Client: What chemical problem does this site on BolA, a DNA-binding transcriptional regulator from Acetobacteraceae, pose for a nanobody?

Consultant: Its largely helical surface mixes greasy side chains with charges of both signs. A binder must cover the former without burying the latter unpaired. All structures and binding outcomes here come from computation, and none is measured.

Client: The target is: MGKSQMRLNRMKKIVETALAPQEMAIEDESHRHAHHSAVKHAEIGGGETHYRMVIVSQKFMGMNRVQRSRLVHELLREEFTTGLHALALTLKTPEEYESLPKIRP

The starting nanobody is: QVQLQESGGGLVQPGGSLRLSCAASGDLSSVITTGWYRQSPGKQRELVATIFPSGMTNHVYSVKGRFTISRENAKNAWYLQMNSLKPEDTGVYYCHALFSSATESWGQGTQVTVSS

Numbering runs sequentially along each chain, with no antibody scheme, and every mutation is in the binder. What does the first trial, Ile32 to Val with Thr103 to Glu, do?

Consultant: Ile32 in CDR1 rests against target Ile14 and Leu75, while Thr103 in CDR3 has no lasting contact. Predicted binding is about unchanged. The shorter valine keeps only Leu75, and Glu103 finds no partner. The start remains the working design.

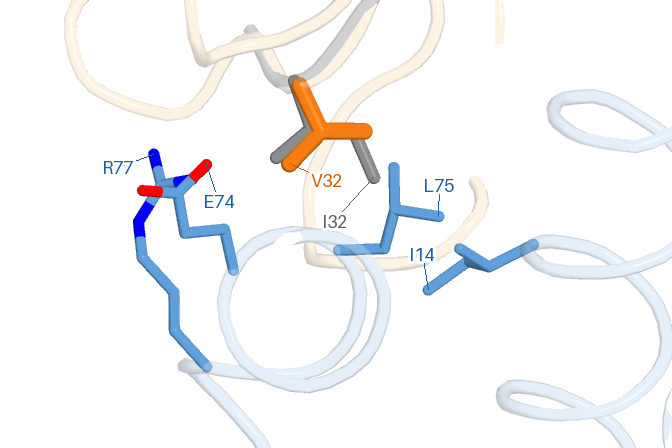
Ile32 to Val beside target Ile14 and Leu75, with the old side chain gray, the new one orange and target residues blue. Here and below, any dashes link polar atoms that lie close in one sampled model; the discussion ignores those that don't recur across predictions.

Client: What about Ser29 to Gln with Thr50 to Glu?

Consultant: Ser29 in CDR1 grazes target Arg77, and Thr50 in CDR2 grazes target Lys59. This variant is more likely to bind, by the model, and becomes the working design. The pose shifts, and Glu50 forms a salt bridge with Lys59. Gln29 holds no contact, so the charge pair is the likelier cause.

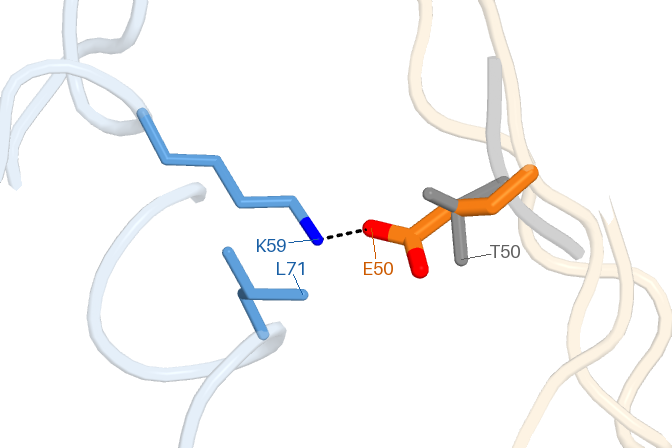
Thr50 to Glu near target Lys59 and Leu71, with the old binder laid onto the new pose.

Client: And Glu50 to Phe, Leu98 to Ile and Ser100 to Lys?

Consultant: Glu50 holds that bridge. In CDR3, Leu98 touches target Thr17 and Ala18, and Ser100 hydrogen-bonds to target Glu78. Predicted binding is weaker. Phe50 meets target Leu71, Ile98 keeps only Ala18, and Lys100 pairs with Glu78. The new contacts may not repay the lost Lys59 bridge.

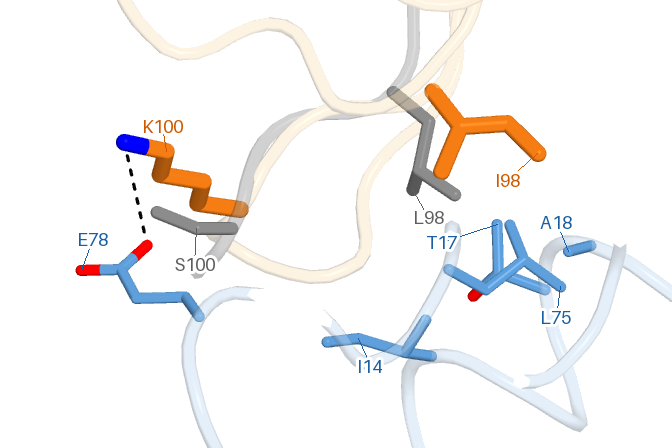
Leu98 to Ile and Ser100 to Lys near target Thr17, Ala18 and Glu78.

Client: How do Ile32 to Glu, Asn58 to Thr and Ser100 to Thr fare?

Consultant: Ile32 covers target Ile14 and Leu75, Asn58 in CDR2 touches target Met63, and Ser100 bonds to target Glu78. Predicted binding is far weaker, with no reliable pose. A carboxylate on that greasy patch is a plausible culprit, though the mutations are not separated.

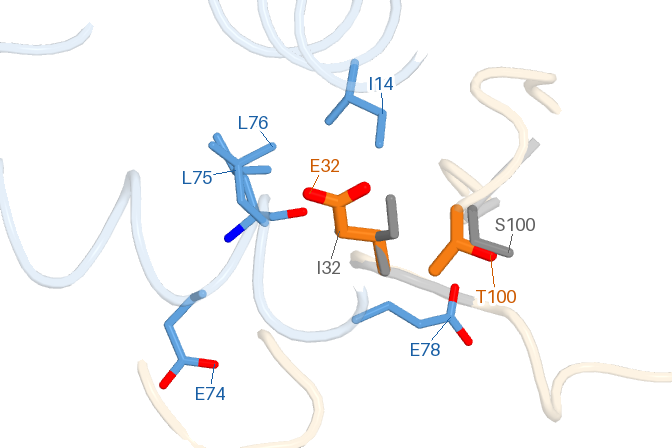
Ile32 to Glu and Ser100 to Thr near target Ile14, Leu75 and Glu78, laid onto the earlier pose.

Client: What of Pro53 to Asn with Ser100 to Leu?

Consultant: Pro53 in CDR2 brushes target Arg77, and Ser100 has its bond to target Glu78. The variant is much less likely to bind, by the model, and its placement is uncertain. Leucine's side chain cannot make that hydrogen bond, and losing proline may loosen CDR2.

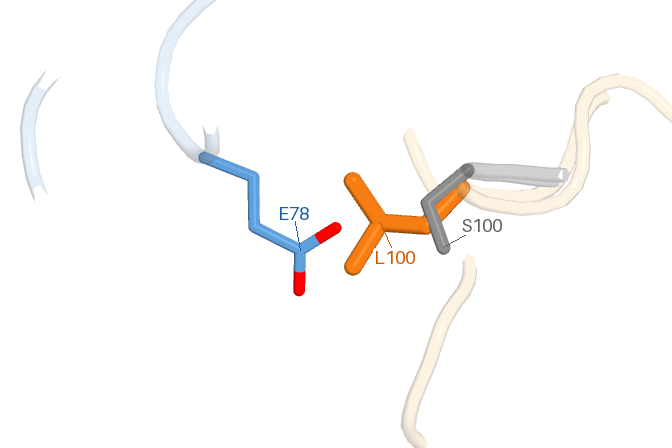
Ser100 to Leu beside target Glu78, laid onto the earlier pose.

Client: Suppose we take Ile32 to Leu, Phe52 to Leu and Leu98 to Lys?

Consultant: Ile32 sits on target Ile14 and Leu75, Phe52 in CDR2 on target Leu71, Glu74 and Leu75, and Leu98 on target Thr17 and Ala18. Predicted binding is much weaker, and no convincing complex emerges. Removing the ring or putting charge at 98 could each spoil the nonpolar packing.

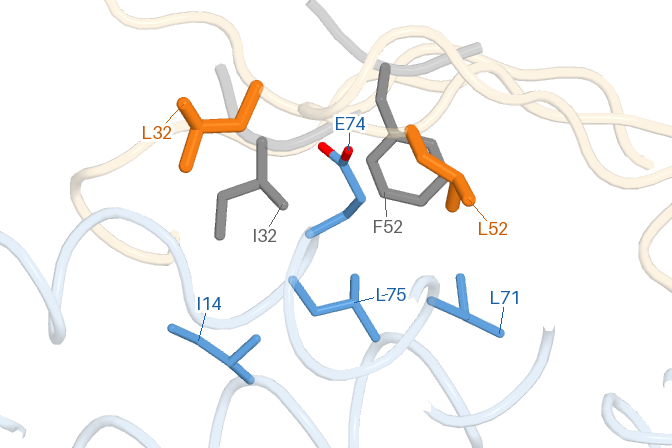
Phe52 to Leu and Ile32 to Leu near target Ile14, Leu71 and Leu75, laid onto the earlier pose.

Client: What happens with Leu98 to Phe and Ala102 to Gly?

Consultant: Leu98 meets target Thr17 and Ala18, while Ala102 in CDR3 nestles against target Lys13 and Ile14. By the model, binding is far less likely, with no dependable pose. The ring may crowd the helix, while glycine gives up a methyl group and adds flexibility.

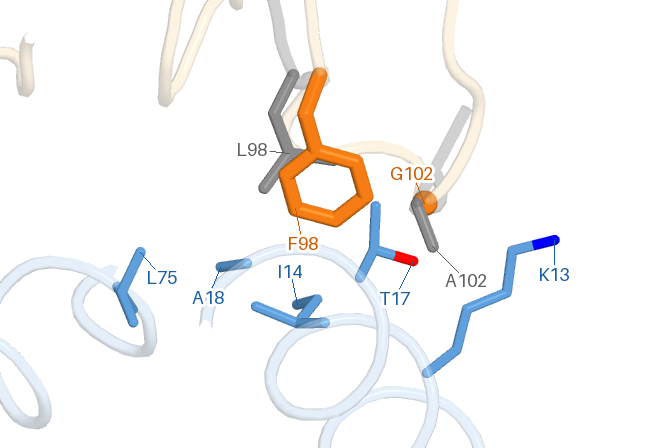
Leu98 to Phe and Ala102 to Gly near target Lys13, Ile14, Thr17 and Ala18.

Client: And Pro53 to Tyr with Asn58 to Tyr?

Consultant: Pro53 only skims target Arg77, and Asn58 touches target Met63. Predicted binding is stronger, making this the working design. In a shifted pose, Tyr53 lies against target Glu74 and Arg77, and Tyr58 against target Lys59. Rings can cover the carbon stems of charged side chains, which may help at either position.

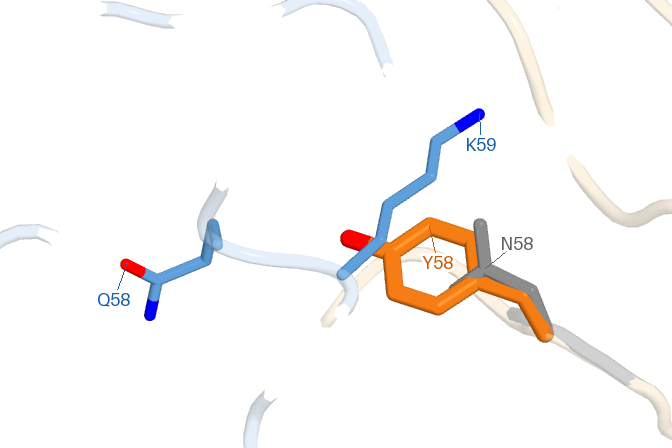
Asn58 to Tyr near target Gln58 and Lys59, with the old binder laid onto the new pose.

Client: How about Thr33 to Ala, Glu50 to Thr and Tyr53 to Pro?

Consultant: Thr33 in CDR1 lightly touches target Ala18 and Leu75, Glu50 bridges to target Lys59, and Tyr53 leans on target Glu74 and Arg77. Predicted binding is far weaker. Ala33 and Pro53 make no lasting contact, and Thr50 offers Lys59 only a hydrogen bond. Losing the charge pair probably contributes.

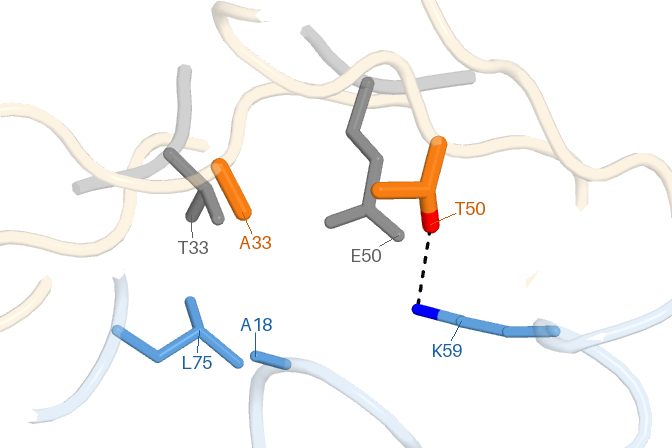
Glu50 to Thr and Thr33 to Ala near target Lys59, Ala18 and Leu75.

Client: What do Ile32 to Leu and Tyr58 to Leu do?

Consultant: Ile32 contacts target Ile14 and Leu75, and Tyr58 contacts target Lys59. The variant is about as likely to bind, by the model, so the working design stays. Both leucines keep those partners, suggesting that nonpolar bulk suffices. Leu32 therefore seems an unlikely cause of the earlier loss involving it.

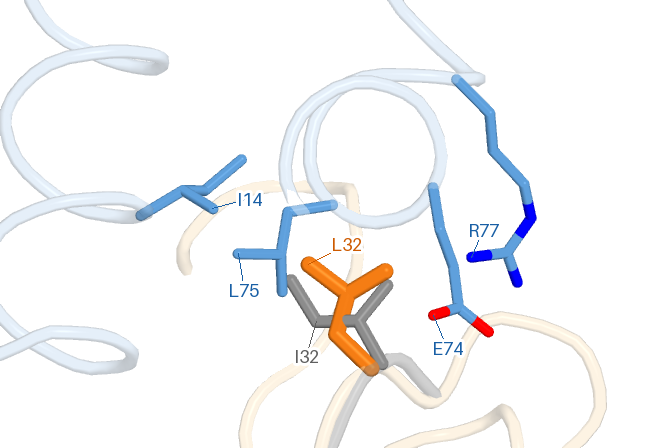
Ile32 to Leu beside target Ile14 and Leu75.

Client: What about Tyr53 to Pro, Met56 to Phe and Ser100 to Gly?

Consultant: Tyr53 rests on target Glu74 and Arg77, Met56 in CDR2 on target Met63 and Leu71, and Ser100 bonds to target Glu78. Predicted binding is stronger, and this becomes the working design. Pro53 meets target Glu74 and Leu75, Phe56 touches Met63, and Gly100 makes only glancing contacts. Binder Glu50 and Phe52 now press against target Lys59. A closer CDR2 fit may explain the gain, and neither Tyr53 nor the Ser100 bond appears essential.

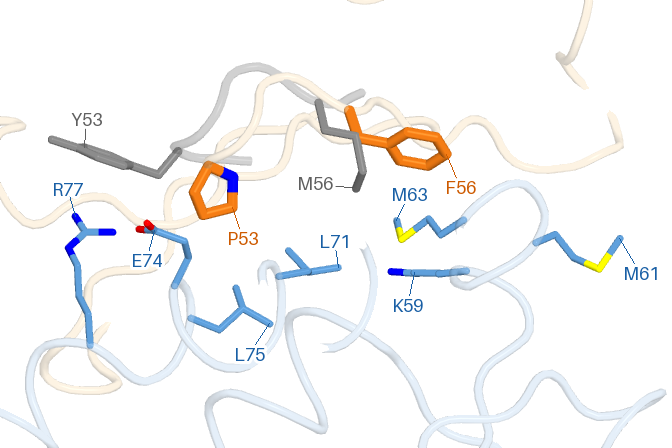
Tyr53 to Pro and Met56 to Phe near target Met63, Glu74 and Leu75.

Client: And Phe56 to Asn with Tyr58 to Lys?

Consultant: Phe56 covers target Met63, and Tyr58 lies along target Lys59. This variant is far less likely to bind, by the model. Asn56 loses Met63, Lys58 hydrogen-bonds to the backbone of target Met61, and binder Glu50 and Phe52 stop packing against Lys59. Polar replacements seem to undo this nonpolar cluster.

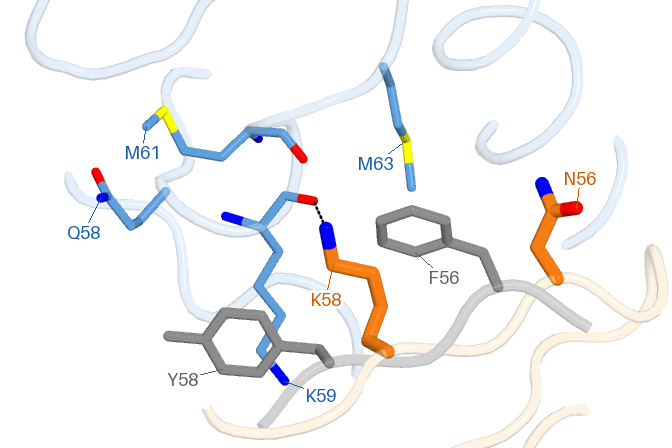
Tyr58 to Lys and Phe56 to Asn near target Lys59, Met61 and Met63.

Client: How do Ser30 to Arg, Gly100 to Tyr and Ala102 to Trp compare?

Consultant: Ser30 in CDR1 grazes target Arg77 and Glu78, and Gly100 grazes target Ile14, Glu78 and Glu79. Ala102 touches target Arg10, Lys13 and Ile14, with a backbone hydrogen bond to Lys13. Predicted binding is much weaker. The pose moves, Arg30 pairs with Glu78, and Trp102 loses the backbone bond. Tyr100 takes over target Ile14 and Leu75 as binder Ile32 loses both, so added bulk may displace a better fit.

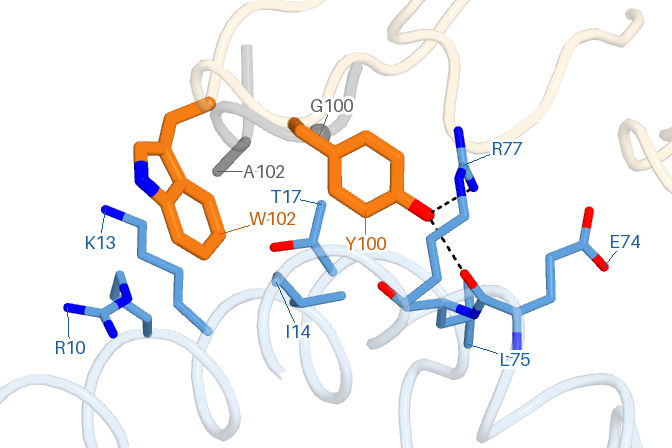
Ala102 to Trp and Gly100 to Tyr near target Lys13, Ile14 and Leu75, with the old binder laid onto the new pose.

Client: What follows from Thr33 to Ala, Glu50 to Thr and Gly100 to Arg?

Consultant: Thr33 brushes target Ala18 and Leu75, Glu50 pairs with target Lys59, and Gly100 skims target Glu78 and its neighbors. Binding is far less likely, by the model. Arg100 bridges to Glu78 in a shifted pose, but Ala33 and Thr50 hold nothing. The Lys59 bridge again looks important, although Thr50 arrives with Ala33 both times, so they share suspicion.

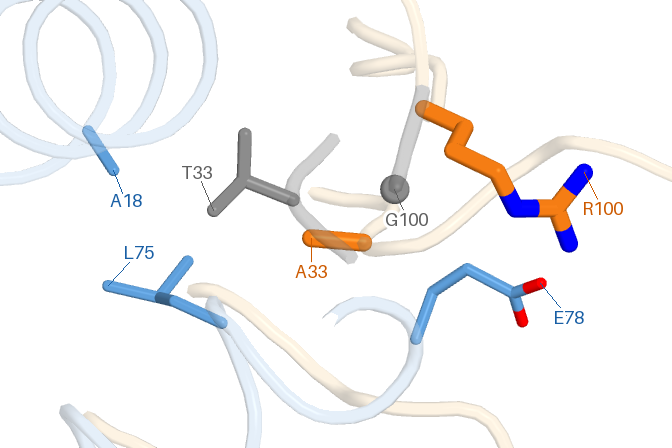
Gly100 to Arg and Thr33 to Ala near target Glu78, Ala18 and Leu75.

Client: And Gln29 to Tyr, Ile32 to Tyr and Pro53 to Val?

Consultant: Gln29 just reaches target Arg77, Ile32 covers target Ile14 and Leu75, and Pro53 meets target Glu74 and Leu75. Predicted binding is far weaker, without a trustworthy pose. Tyrosine may be too large at 32, where valine and leucine are tolerated, but the other mutations could contribute.

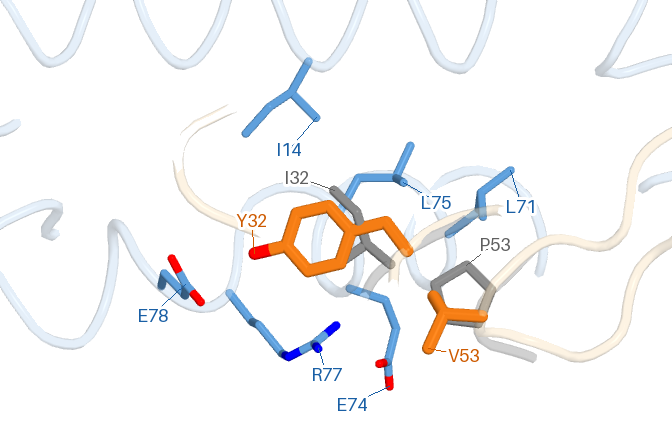
Ile32 to Tyr and Pro53 to Val near target Ile14, Glu74 and Leu75, laid onto the earlier pose.

Client: What about Phe52 to Leu with Gly100 to Asp?

Consultant: Phe52 spans target Ala18, Leu19, Lys59, Met63 and Leu71, while Gly100 sits near target Glu78 and Glu79. The variant is much less likely to bind, by the model, and finds no settled placement. Leucine may underfill the ring's space, and aspartate may repel those glutamates.

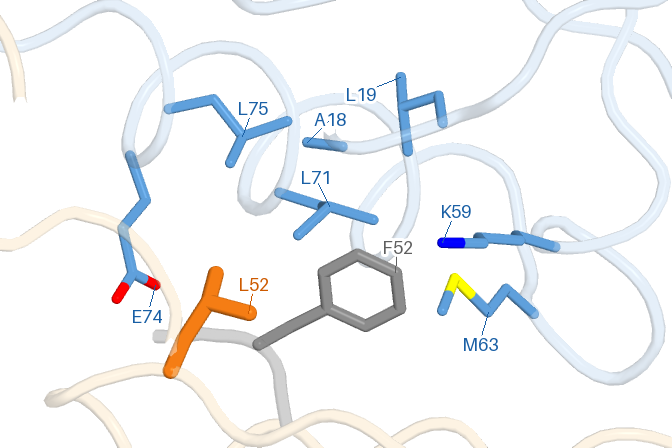
Phe52 to Leu among target Ala18, Leu19, Lys59, Met63 and Leu71, laid onto the earlier pose.

Client: And Ser30 to Arg with Ser101 to Arg?

Consultant: Ser30 brushes target Arg77 and Glu78, and Ser101 in CDR3 brushes target Arg10 and Glu78. Predicted binding is weaker. Arg30 gains a salt bridge with Glu78, but Arg101 lands near Arg10, where repulsion may outweigh that gain.

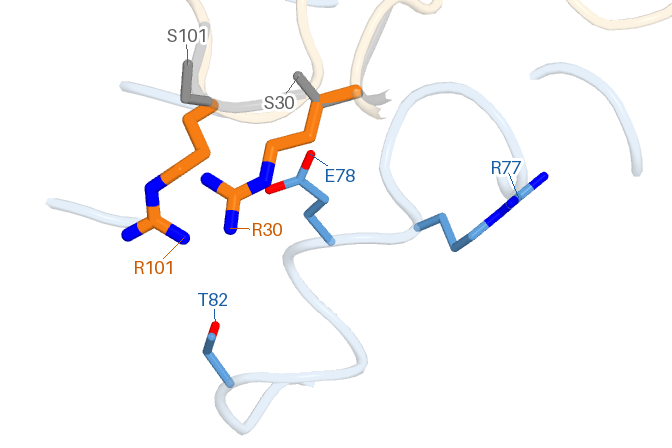
Ser101 to Arg and Ser30 to Arg near target Arg77 and Glu78.

Client: Which design comes out best overall?

Consultant: The working design carrying Ser29 to Gln, Thr50 to Glu, Met56 to Phe, Asn58 to Tyr and Ser100 to Gly, with Pro53 restored. Its predicted binding is far stronger than the start's, and its interface is confidently modelled.

Its sequence is: QVQLQESGGGLVQPGGSLRLSCAASGDLQSVITTGWYRQSPGKQRELVAEIFPSGFTYHVYSVKGRFTISRENAKNAWYLQMNSLKPEDTGVYYCHALFGSATESWGQGTQVTVSS

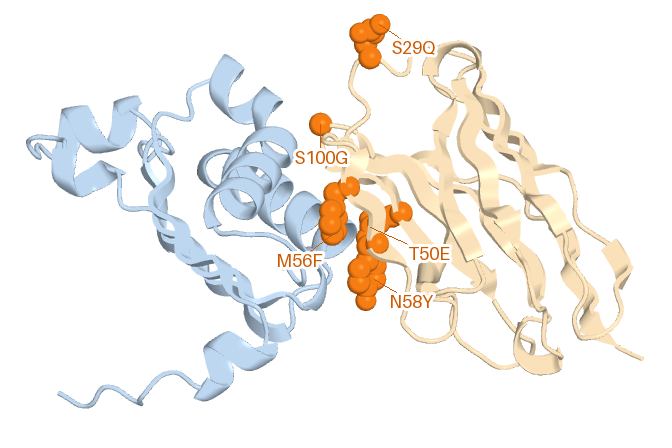
The final complex, with the target pale blue, the binder pale orange and side chains differing from the start as orange spheres.

Client: So what does this target want from a binder?

Consultant: The predictions favor a nonpolar center with matched charges around it, though grouped mutations make each assignment an inference. Binder Phe52 fills the space around target Ala18, Leu19 and Leu71. Position 32 suits an aliphatic side chain over target Ile14 and Leu75, and position 98 a leucine beside target Thr17 and Ala18. Pro53 fits against target Glu74 and Leu75, and Phe56 against target Met63.

Target Lys59 favors glutamate at binder position 50, with tyrosine or leucine alongside at 58. Binder Glu104 pairs with target Lys13 and Val31's backbone bonds to target Arg77, though neither residue is varied. Small residues suit binder positions 100 and 102, glycine and alanine respectively.

The predictions argue against charge on the greasy patches, bulky additions to CDR3, and like charges near target Arg10 or Glu78. Every variant that adds a salt bridge to Glu78 has weaker predicted binding, so that bridge seems not worth disturbing the rest of the fit.